# Nanobody swaps against a CdiI immunity protein domain

The target was a CdiI immunity protein domain-containing protein from Mycobacteriaceae.

Target sequence: MTLGDDFSLSDAIALYLKRYPGKNDEEFNAQYGSASDSALAGVKSILREAMQIEPDWDRLSLNEAGDYVESVIHDRYPDLNAKALEAIGNYYTFLMR

Starting nanobody (VHH), numbered sequentially rather than by an antibody scheme: EVQLVESGGGVVQPGGSLRLSCAASGFTFSRRYLYWYRQAAGIERELIASIDTDGNTYYVDSVKGRFTISRDNSENTMYLQMNSLRAEDTGLYYCASGPQMVDGEVDEPFLYWGQGTLVTVSS

The two are predicted to dock like this:
């Protein structure tokens, strides 16, 4: 049985974003231990992509833009679960308010 | 393709003035916070000024009263007017754009970055 290297990216995203934005470092580090740097790098890579998506602001409200970002990220990362996608969308709308 | 292109840097004597510009393209300029950073040799890049989407400004103490950040959304351009320049203002000046600050901090990996323009203040 091998421990410490395996993690669900969806679970890592949801845990990291549990307390907008990123104030959940203690709980995250406790969960991932020696894998924390790797898990965080994966999470931050996806969040960076999300923050750089450019919705059509002429047509979309803030919440519709968040939904759009979720759909783009889901297309790029089809294995992300709904909880992770919703967390990303909510984080986007918080930071782009 | 996102671009941020700084201009207006140069050599100036202490007490002098410079006006930096940051021309932006490839993103919705009016929806993004805008930032000026500077980097002196051997020092970490530091945030010096920001302007939000409503035009509210923030400055670090070392430049407050001497520097003025502004934005022109119709021209997709941000400016930094630098007056009363001092030798310690010498460095590379970067424009950056991205999401809002949280608790006075910027998540720098989420920013778009320019290439920097050099400001040299020397007697």
């Amino acid at each position: 049985m091998t421990l410490g290297d395996d993690f669900s990216l969806s679970d890592a995203i949801a845990l990291y974003l549990k307390r907008y934005p990123g104030k959940n470092d203690e709980e995250f580090n406790a969960q991932y231990g020696s894998a924390s740097d790797s898990a965080l790098a994966g999470v931050k890579s996806i969040l960076r992509e999300a923050m750089q998506i450019e919705p059509d602001w002429d047509r979309l409200s803030l919440n519709e833009a968040g939904d759009y970002v979720e759909s783009v990220i889901h297309d790029r990362y089809p294995d992300l679960n709904a909880k992770a996608l919703e967390a990303i969308g909510n984080y986007y709308t918080f930071l782009m308010r | 393709e996102v671009q941020l292109v700084e201009s207006g840097g140069g050599v100036v004597q202490p007490g002098g003035s410079l006006r930096l510009s940051c021309a932006a393209s490839g993103f919705t300029f009016s929806r993004r916070y805008l930032y000026w950073y500077r980097q002196a040799a051997g020092i970490e890049r530091e945030l010096i000024a920001s302007i939000d989407t409503d035009g509210n400004t923030y400055y670090v103490d070392s430049v407050k009263g001497r520097f003025t950040i502004s934005r022109d959304n119709s021209e997709n351009t941000m400016y930094l007017q630098m007056n009363s320049l001092r030798a310690e203002d010498t460095g590379l000046y970067y424009c950056a754009s991205g999401p809002q600050m949280v608790d006075g901090e910027v998540d720098e990996p989420f920013l778009y970055w320019g290439q920097g323009t050099l400001v040299t203040v020397s007697s």

Structures and outcomes alike were computed, not measured, with binding predicted from a model's assessment of the interface.

## CDR1 beside target Trp57

Round 1 tried Arg31Ile in the binder's CDR1, where the arginine lay against target Trp57 and hydrogen-bonded to the backbone of target Met96. Provided this swap was present, the binder's hold was predicted to loosen, so the starting design remained the running best. The variant could not be placed reliably on the target. Isoleucine is shorter and has no side-chain donor, so losing the bond to Met96 was a plausible cause.

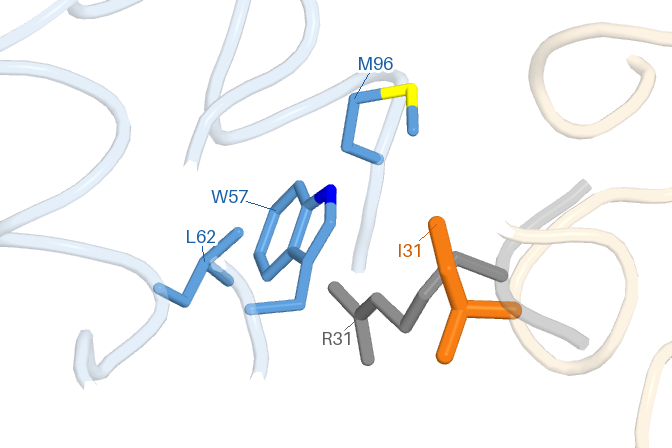
Arg31Ile, with the old side chain in gray, the new one in orange, and target Trp57, Leu62 and Met96 in blue. The close-ups each come from a single predicted structure, whose polar contacts are dashed; only those that persist from model to model count as bonds in the text.

Round 2 tried Arg31Tyr, replacing the same link to target Trp57 and Met96. If this swap were made, the model indicated, binding would probably be severely compromised, and it was dropped. Again no dependable bound structure emerged. A tyrosine can stack on tryptophan, but its rigid ring may have been unable to copy arginine's flexible reach to the target backbone.

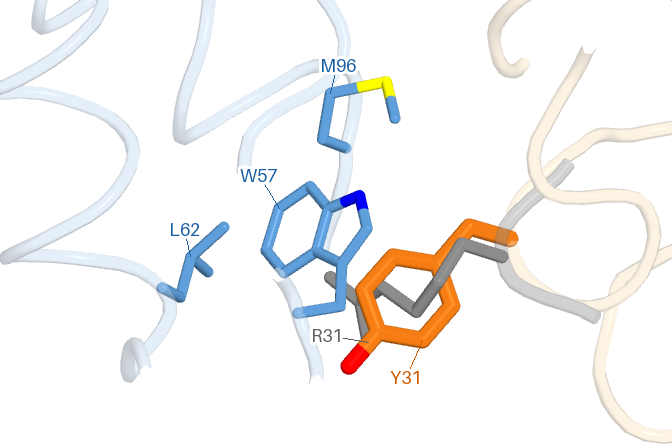
Arg31Tyr beside target Trp57, Leu62 and Met96.

## CDR2 and the CDR3 contacts around target Leu95

Round 3 made Tyr58Asn in the binder's CDR2, where the tyrosine had no lasting contact with the target. From the prediction, one would expect this variant to bind about as tightly as the running best, and it was not kept. The asparagine made no lasting contact either, which probably explained the indifference.

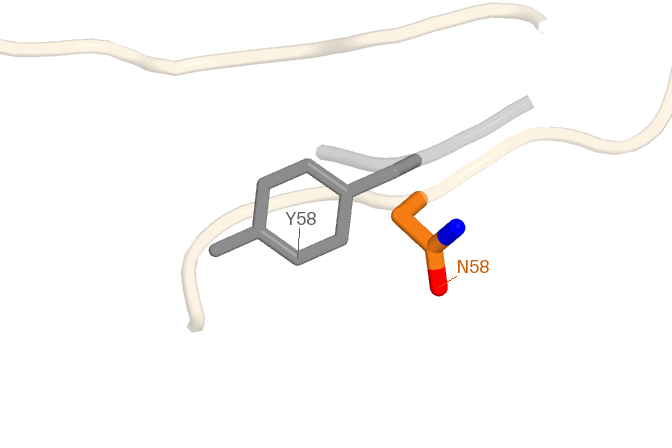
Tyr58Asn, with no target residue near enough to be drawn.

Round 4 made Gln100Arg in CDR3. The glutamine hydrogen-bonded to the backbone of target Phe94, rested on target Leu95 and shared a backbone-to-backbone hydrogen bond with that leucine. With Gln100Arg, the binder appeared in the model to bind more tightly, and it became the running best.

The arginine kept the backbone pairing and lay against both Phe94 and Leu95, though the hydrogen bond to Phe94 was gone. Elsewhere, target Glu54 gained a hydrogen bond from binder Tyr112 and lost one from binder Thr28. Arginine's long aliphatic stem probably covered the hydrophobic pair well enough to outweigh the like charge of nearby target Arg97.

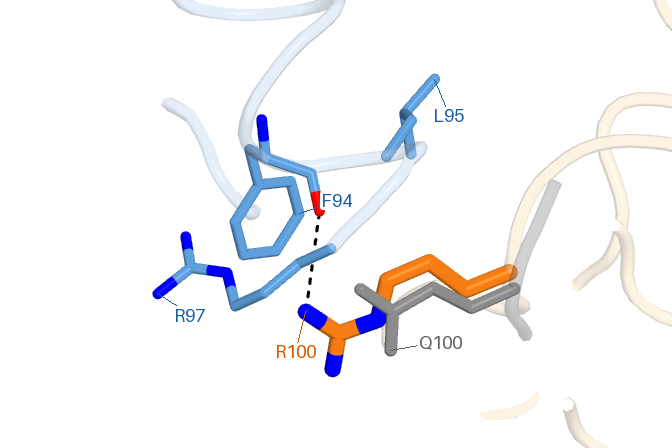
Gln100Arg beside target Phe94, Leu95 and Arg97.

Round 5 tried Phe110Ile in CDR3, where the ring nestled among target Leu47, Arg48, Met51, Tyr91 and Leu95. When binding was examined, the predicted result was near parity with the running best, so the phenylalanine stayed.

Ile110 made only a backbone hydrogen bond to target Arg48, while binder Leu111 bonded to Arg48 through its own backbone and leaned on target Met51. Binder Thr28 regained its bond to target Glu54, but binder Phe27, Pro109 and Tyr112 lost contacts with target Glu54, Arg48 and Gln52, respectively. The binder seemed to have resettled in a way that offset the missing ring.

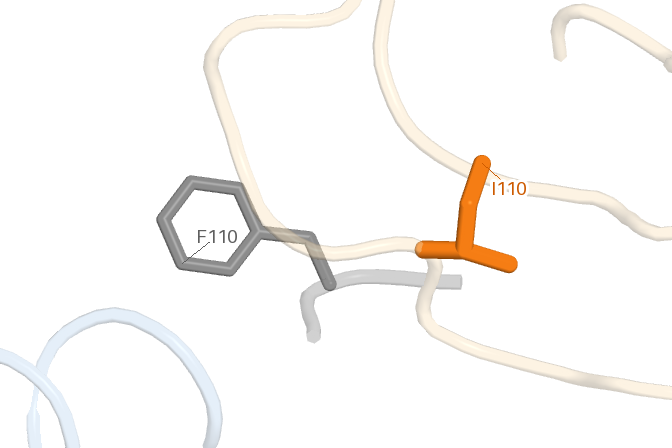
Phe110Ile, with the old binder laid onto the new pose and no target residue near enough to be drawn.

## CDR1 along target Glu54 and Trp57

Round 6 made Phe27Ser, removing a binder ring that rested against target Glu54. With serine present, the binder's hold was predicted to loosen greatly, and the swap was discarded. No trustworthy pose was obtained. An aromatic residue here often supports the fold of CDR1, so the cost may have come from loop shape as well as direct contact.

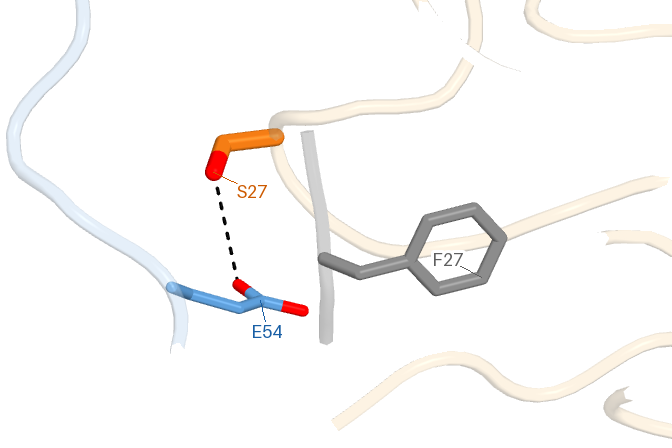
Phe27Ser beside target Glu54.

Round 7 tried Arg31Ser on the binder arginine that bridged target Trp57 and the Met96 backbone. If this swap were made, predicted binding would be badly compromised, so the arginine stayed. The model gave no reliable placement from which to read contacts. Serine can donate a hydrogen bond, but it was presumably too short to make the same bridge.

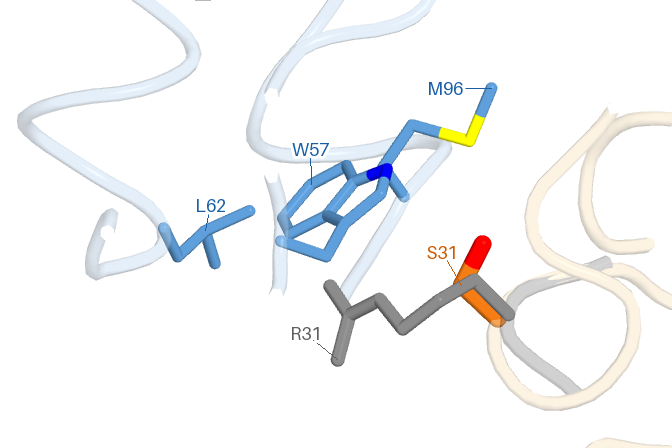
Arg31Ser beside target Trp57, Leu62 and Met96.

## CDR3 near target Pro21 and Met51

Round 8 made Asp103Asn, neutralizing a CDR3 residue that had no persistent target contact. One would expect this variant, on the computed result, to bind more weakly than the running best, and it was left behind. The asparagine only grazed target Pro21, and the contacts did not explain the loss.

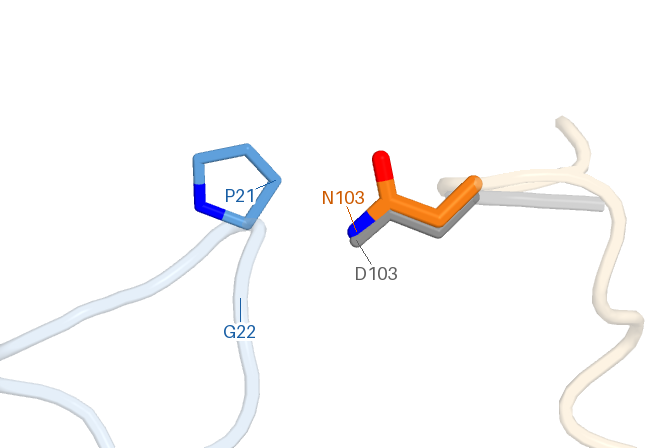
Asp103Asn beside target Pro21 and Gly22.

Round 9 tried Phe110Leu on the binder ring seated among target Leu47, Arg48, Met51, Tyr91 and Leu95. With Phe110Leu, the modelled binder appeared to bind far more tightly. It became the running best, now carrying both Arg100 and Leu110.

The leucine pressed on just Arg48 and Met51 of the target helix. Binder Thr28 recovered its hydrogen bond to target Glu54. The salt bridge from binder Asp107 to target Lys44 disappeared, as did the hydrogen bonds from the binder's Pro109 backbone to target Arg48 and from binder Tyr112 to the target's Gln52 backbone. These contacts alone did not account for so large a gain. Since isoleucine had brought no benefit, leucine's particular shape may have let the binder seat better.

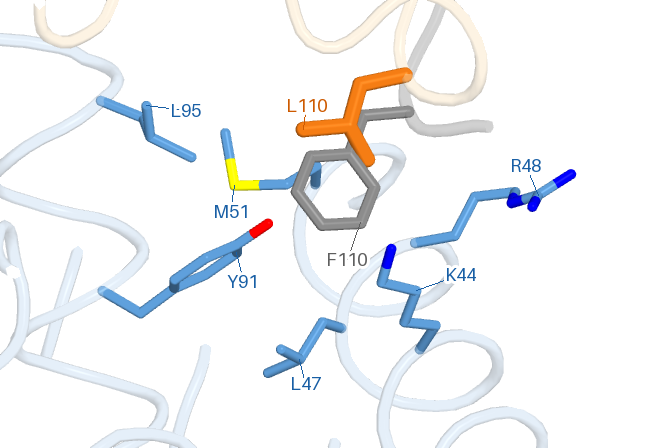
Phe110Leu among target Lys44, Leu47, Arg48, Met51, Tyr91 and Leu95.

## The CDR2 edge

Round 10 made Thr53Asn in the binder's CDR2, where the threonine had no regular partner on the target. The computed result for binding was a loss relative to the running best, and the threonine was retained. The asparagine brushed target Arg97, too faint a contact to explain the outcome.

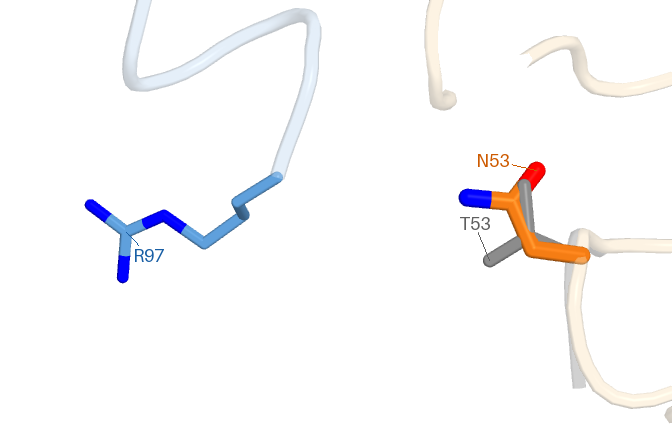
Thr53Asn beside target Arg97.

Round 11 tried Asn56Ser at another CDR2 position without a stable target contact. Provided serine was present, the binder's hold was expected to loosen, so the running best stood. The serine did not engage the target either, leaving no explanation in the contacts. An effect on the CDR2 turn was possible, as asparagine tolerates backbone angles that most residues disfavor.

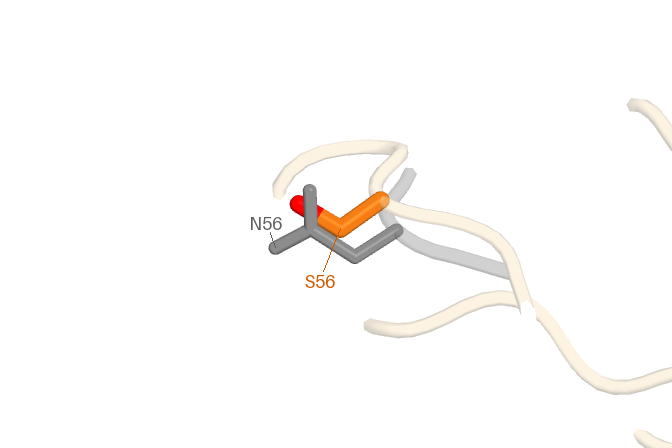
Asn56Ser, with no target residue close enough to be shown.

## CDR1 between target Met51, Glu54 and Met96

Round 12 made Arg32Val. This binder arginine formed a salt bridge with target Glu54, hydrogen-bonded to the backbone of target Met51 and lay against target Met96. If the swap were made, the prediction suggested, binding would be heavily compromised, and it was not adopted.

The valine held no steady contact with the target, and a new salt bridge from binder Glu105 to target Lys23 did not compensate. A short, neutral side chain probably lacked both the reach and the charge that this site called for.

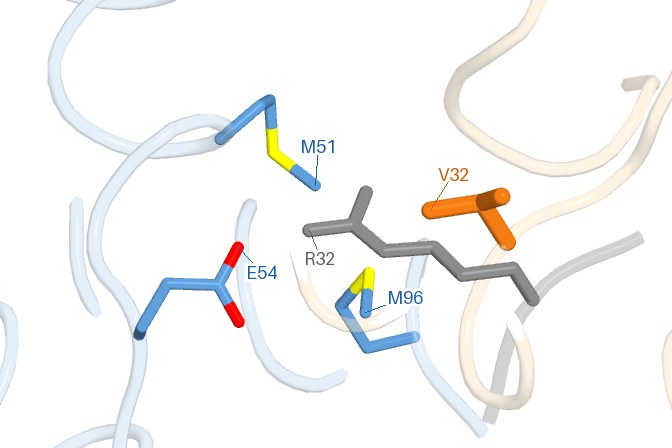
Arg32Val beside target Met51, Glu54 and Met96.

## CDR3 across target Tyr91, Phe94 and Leu95

Round 13 tried Arg100Met, where the binder arginine covered target Phe94 and Leu95 and paired with the Leu95 backbone. From the model, one would expect this variant to bind far more weakly than the running best, and Arg100 stayed.

Methionine preserved all of those contacts. Binder Val102, however, came away from target Phe94, while the backbone of binder Pro109 bonded to target Arg48 again. The contacts at position 100 did not explain the drop, though arginine's charged tip may have helped position the loop in a way that a nonpolar chain could not.

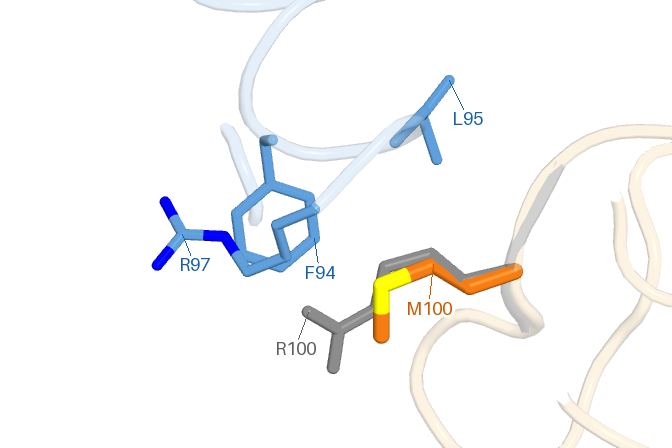
Arg100Met beside target Phe94, Leu95 and Arg97.

Round 14 made Asp107Phe at a binder aspartate that by then only skimmed target Tyr91. With Asp107Phe, the binder appeared in the prediction to bind far less tightly, and the swap was set aside. The ring settled on target Pro21, and the backbone bond from binder Pro109 to target Arg48 returned. These added contacts did not account for a loss; the extra bulk or the missing charge may have disturbed CDR3.

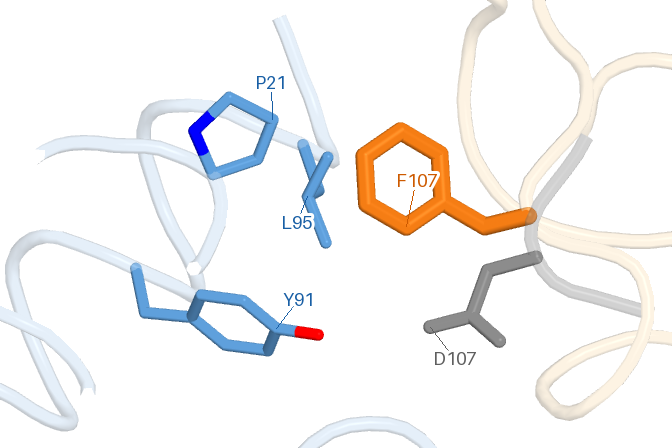
Asp107Phe beside target Pro21, Tyr91 and Leu95.

Round 15 tried Arg100Tyr on the binder arginine lying across target Phe94 and Leu95. When binding was computed, the result was a large loss relative to the running best, which was unchanged.

The tyrosine kept the backbone pairing and packing with Leu95, and it both leaned on and hydrogen-bonded to target Arg97, but it no longer covered Phe94. Methionine and tyrosine had each cost the binder a contact with Phe94, directly or through Val102, suggesting that coverage of this ring mattered.

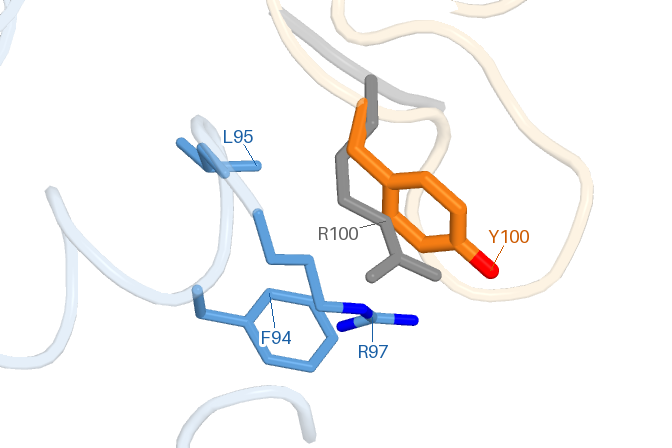
Arg100Tyr beside target Phe94, Leu95 and Arg97.

## CDR1 at the target Met96 backbone

Round 16 applied Arg31Ser to the running best that now included Leu110. Binder Arg31 still rested on target Trp57 and bonded to the backbone of target Met96. Provided serine took its place, the hold was predicted to loosen sharply, and the swap was rejected.

This time the contacts could be read. The serine still touched Trp57 but made no bond to Met96, while binder Pro109 regained its backbone bond to target Arg48. This supported the inference that arginine's reach to the Met96 backbone was important.

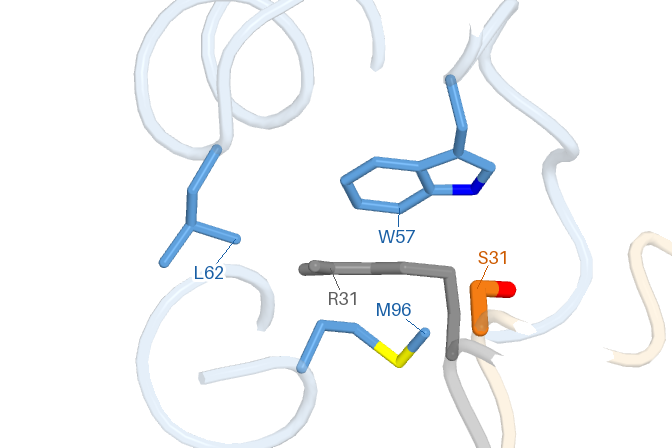
Arg31Ser with target Trp57, Leu62 and Met96.

## The whole interface

The overall best was the round 9 design, carrying Gln100Arg and Phe110Leu. It was predicted to bind far better than the start, with moderate confidence in the modelled interface.

Final sequence: EVQLVESGGGVVQPGGSLRLSCAASGFTFSRRYLYWYRQAAGIERELIASIDTDGNTYYVDSVKGRFTISRDNSENTMYLQMNSLRAEDTGLYYCASGPRMVDGEVDEPLLYWGQGTLVTVSS

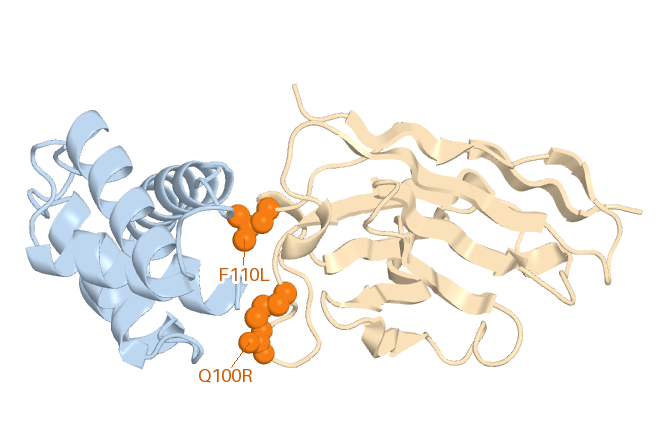
The final complex, with the target in pale blue, the binder in pale orange and the side chains that differ from the start as orange spheres.

In CDR1, the predictions favored long, positively charged hydrogen-bond donors: binder Arg31 spanning target Trp57 and the Met96 backbone, and binder Arg32 engaging target Glu54, Met51 and Met96. Binder Thr28, never swapped, added hydrogen bonds to target Glu54 and rested on Trp57. In CDR3, they favored arginine at 100, flanked by Pro99 and Val102 over target Phe94 and Leu95, and leucine at 110, in preference to phenylalanine or isoleucine, against target Arg48 and Met51.

The predictions argued against short or aromatic replacements for binder Arg31, valine at 32, methionine or tyrosine at 100, serine in place of Phe27 and a bulky ring at 107. They also favored keeping binder Thr53, Asn56 and Asp103 despite their lack of steady contact. Extra contacts did not in themselves improve predicted binding, which seemed to depend more on side chains with the reach, charge and shape to suit each site.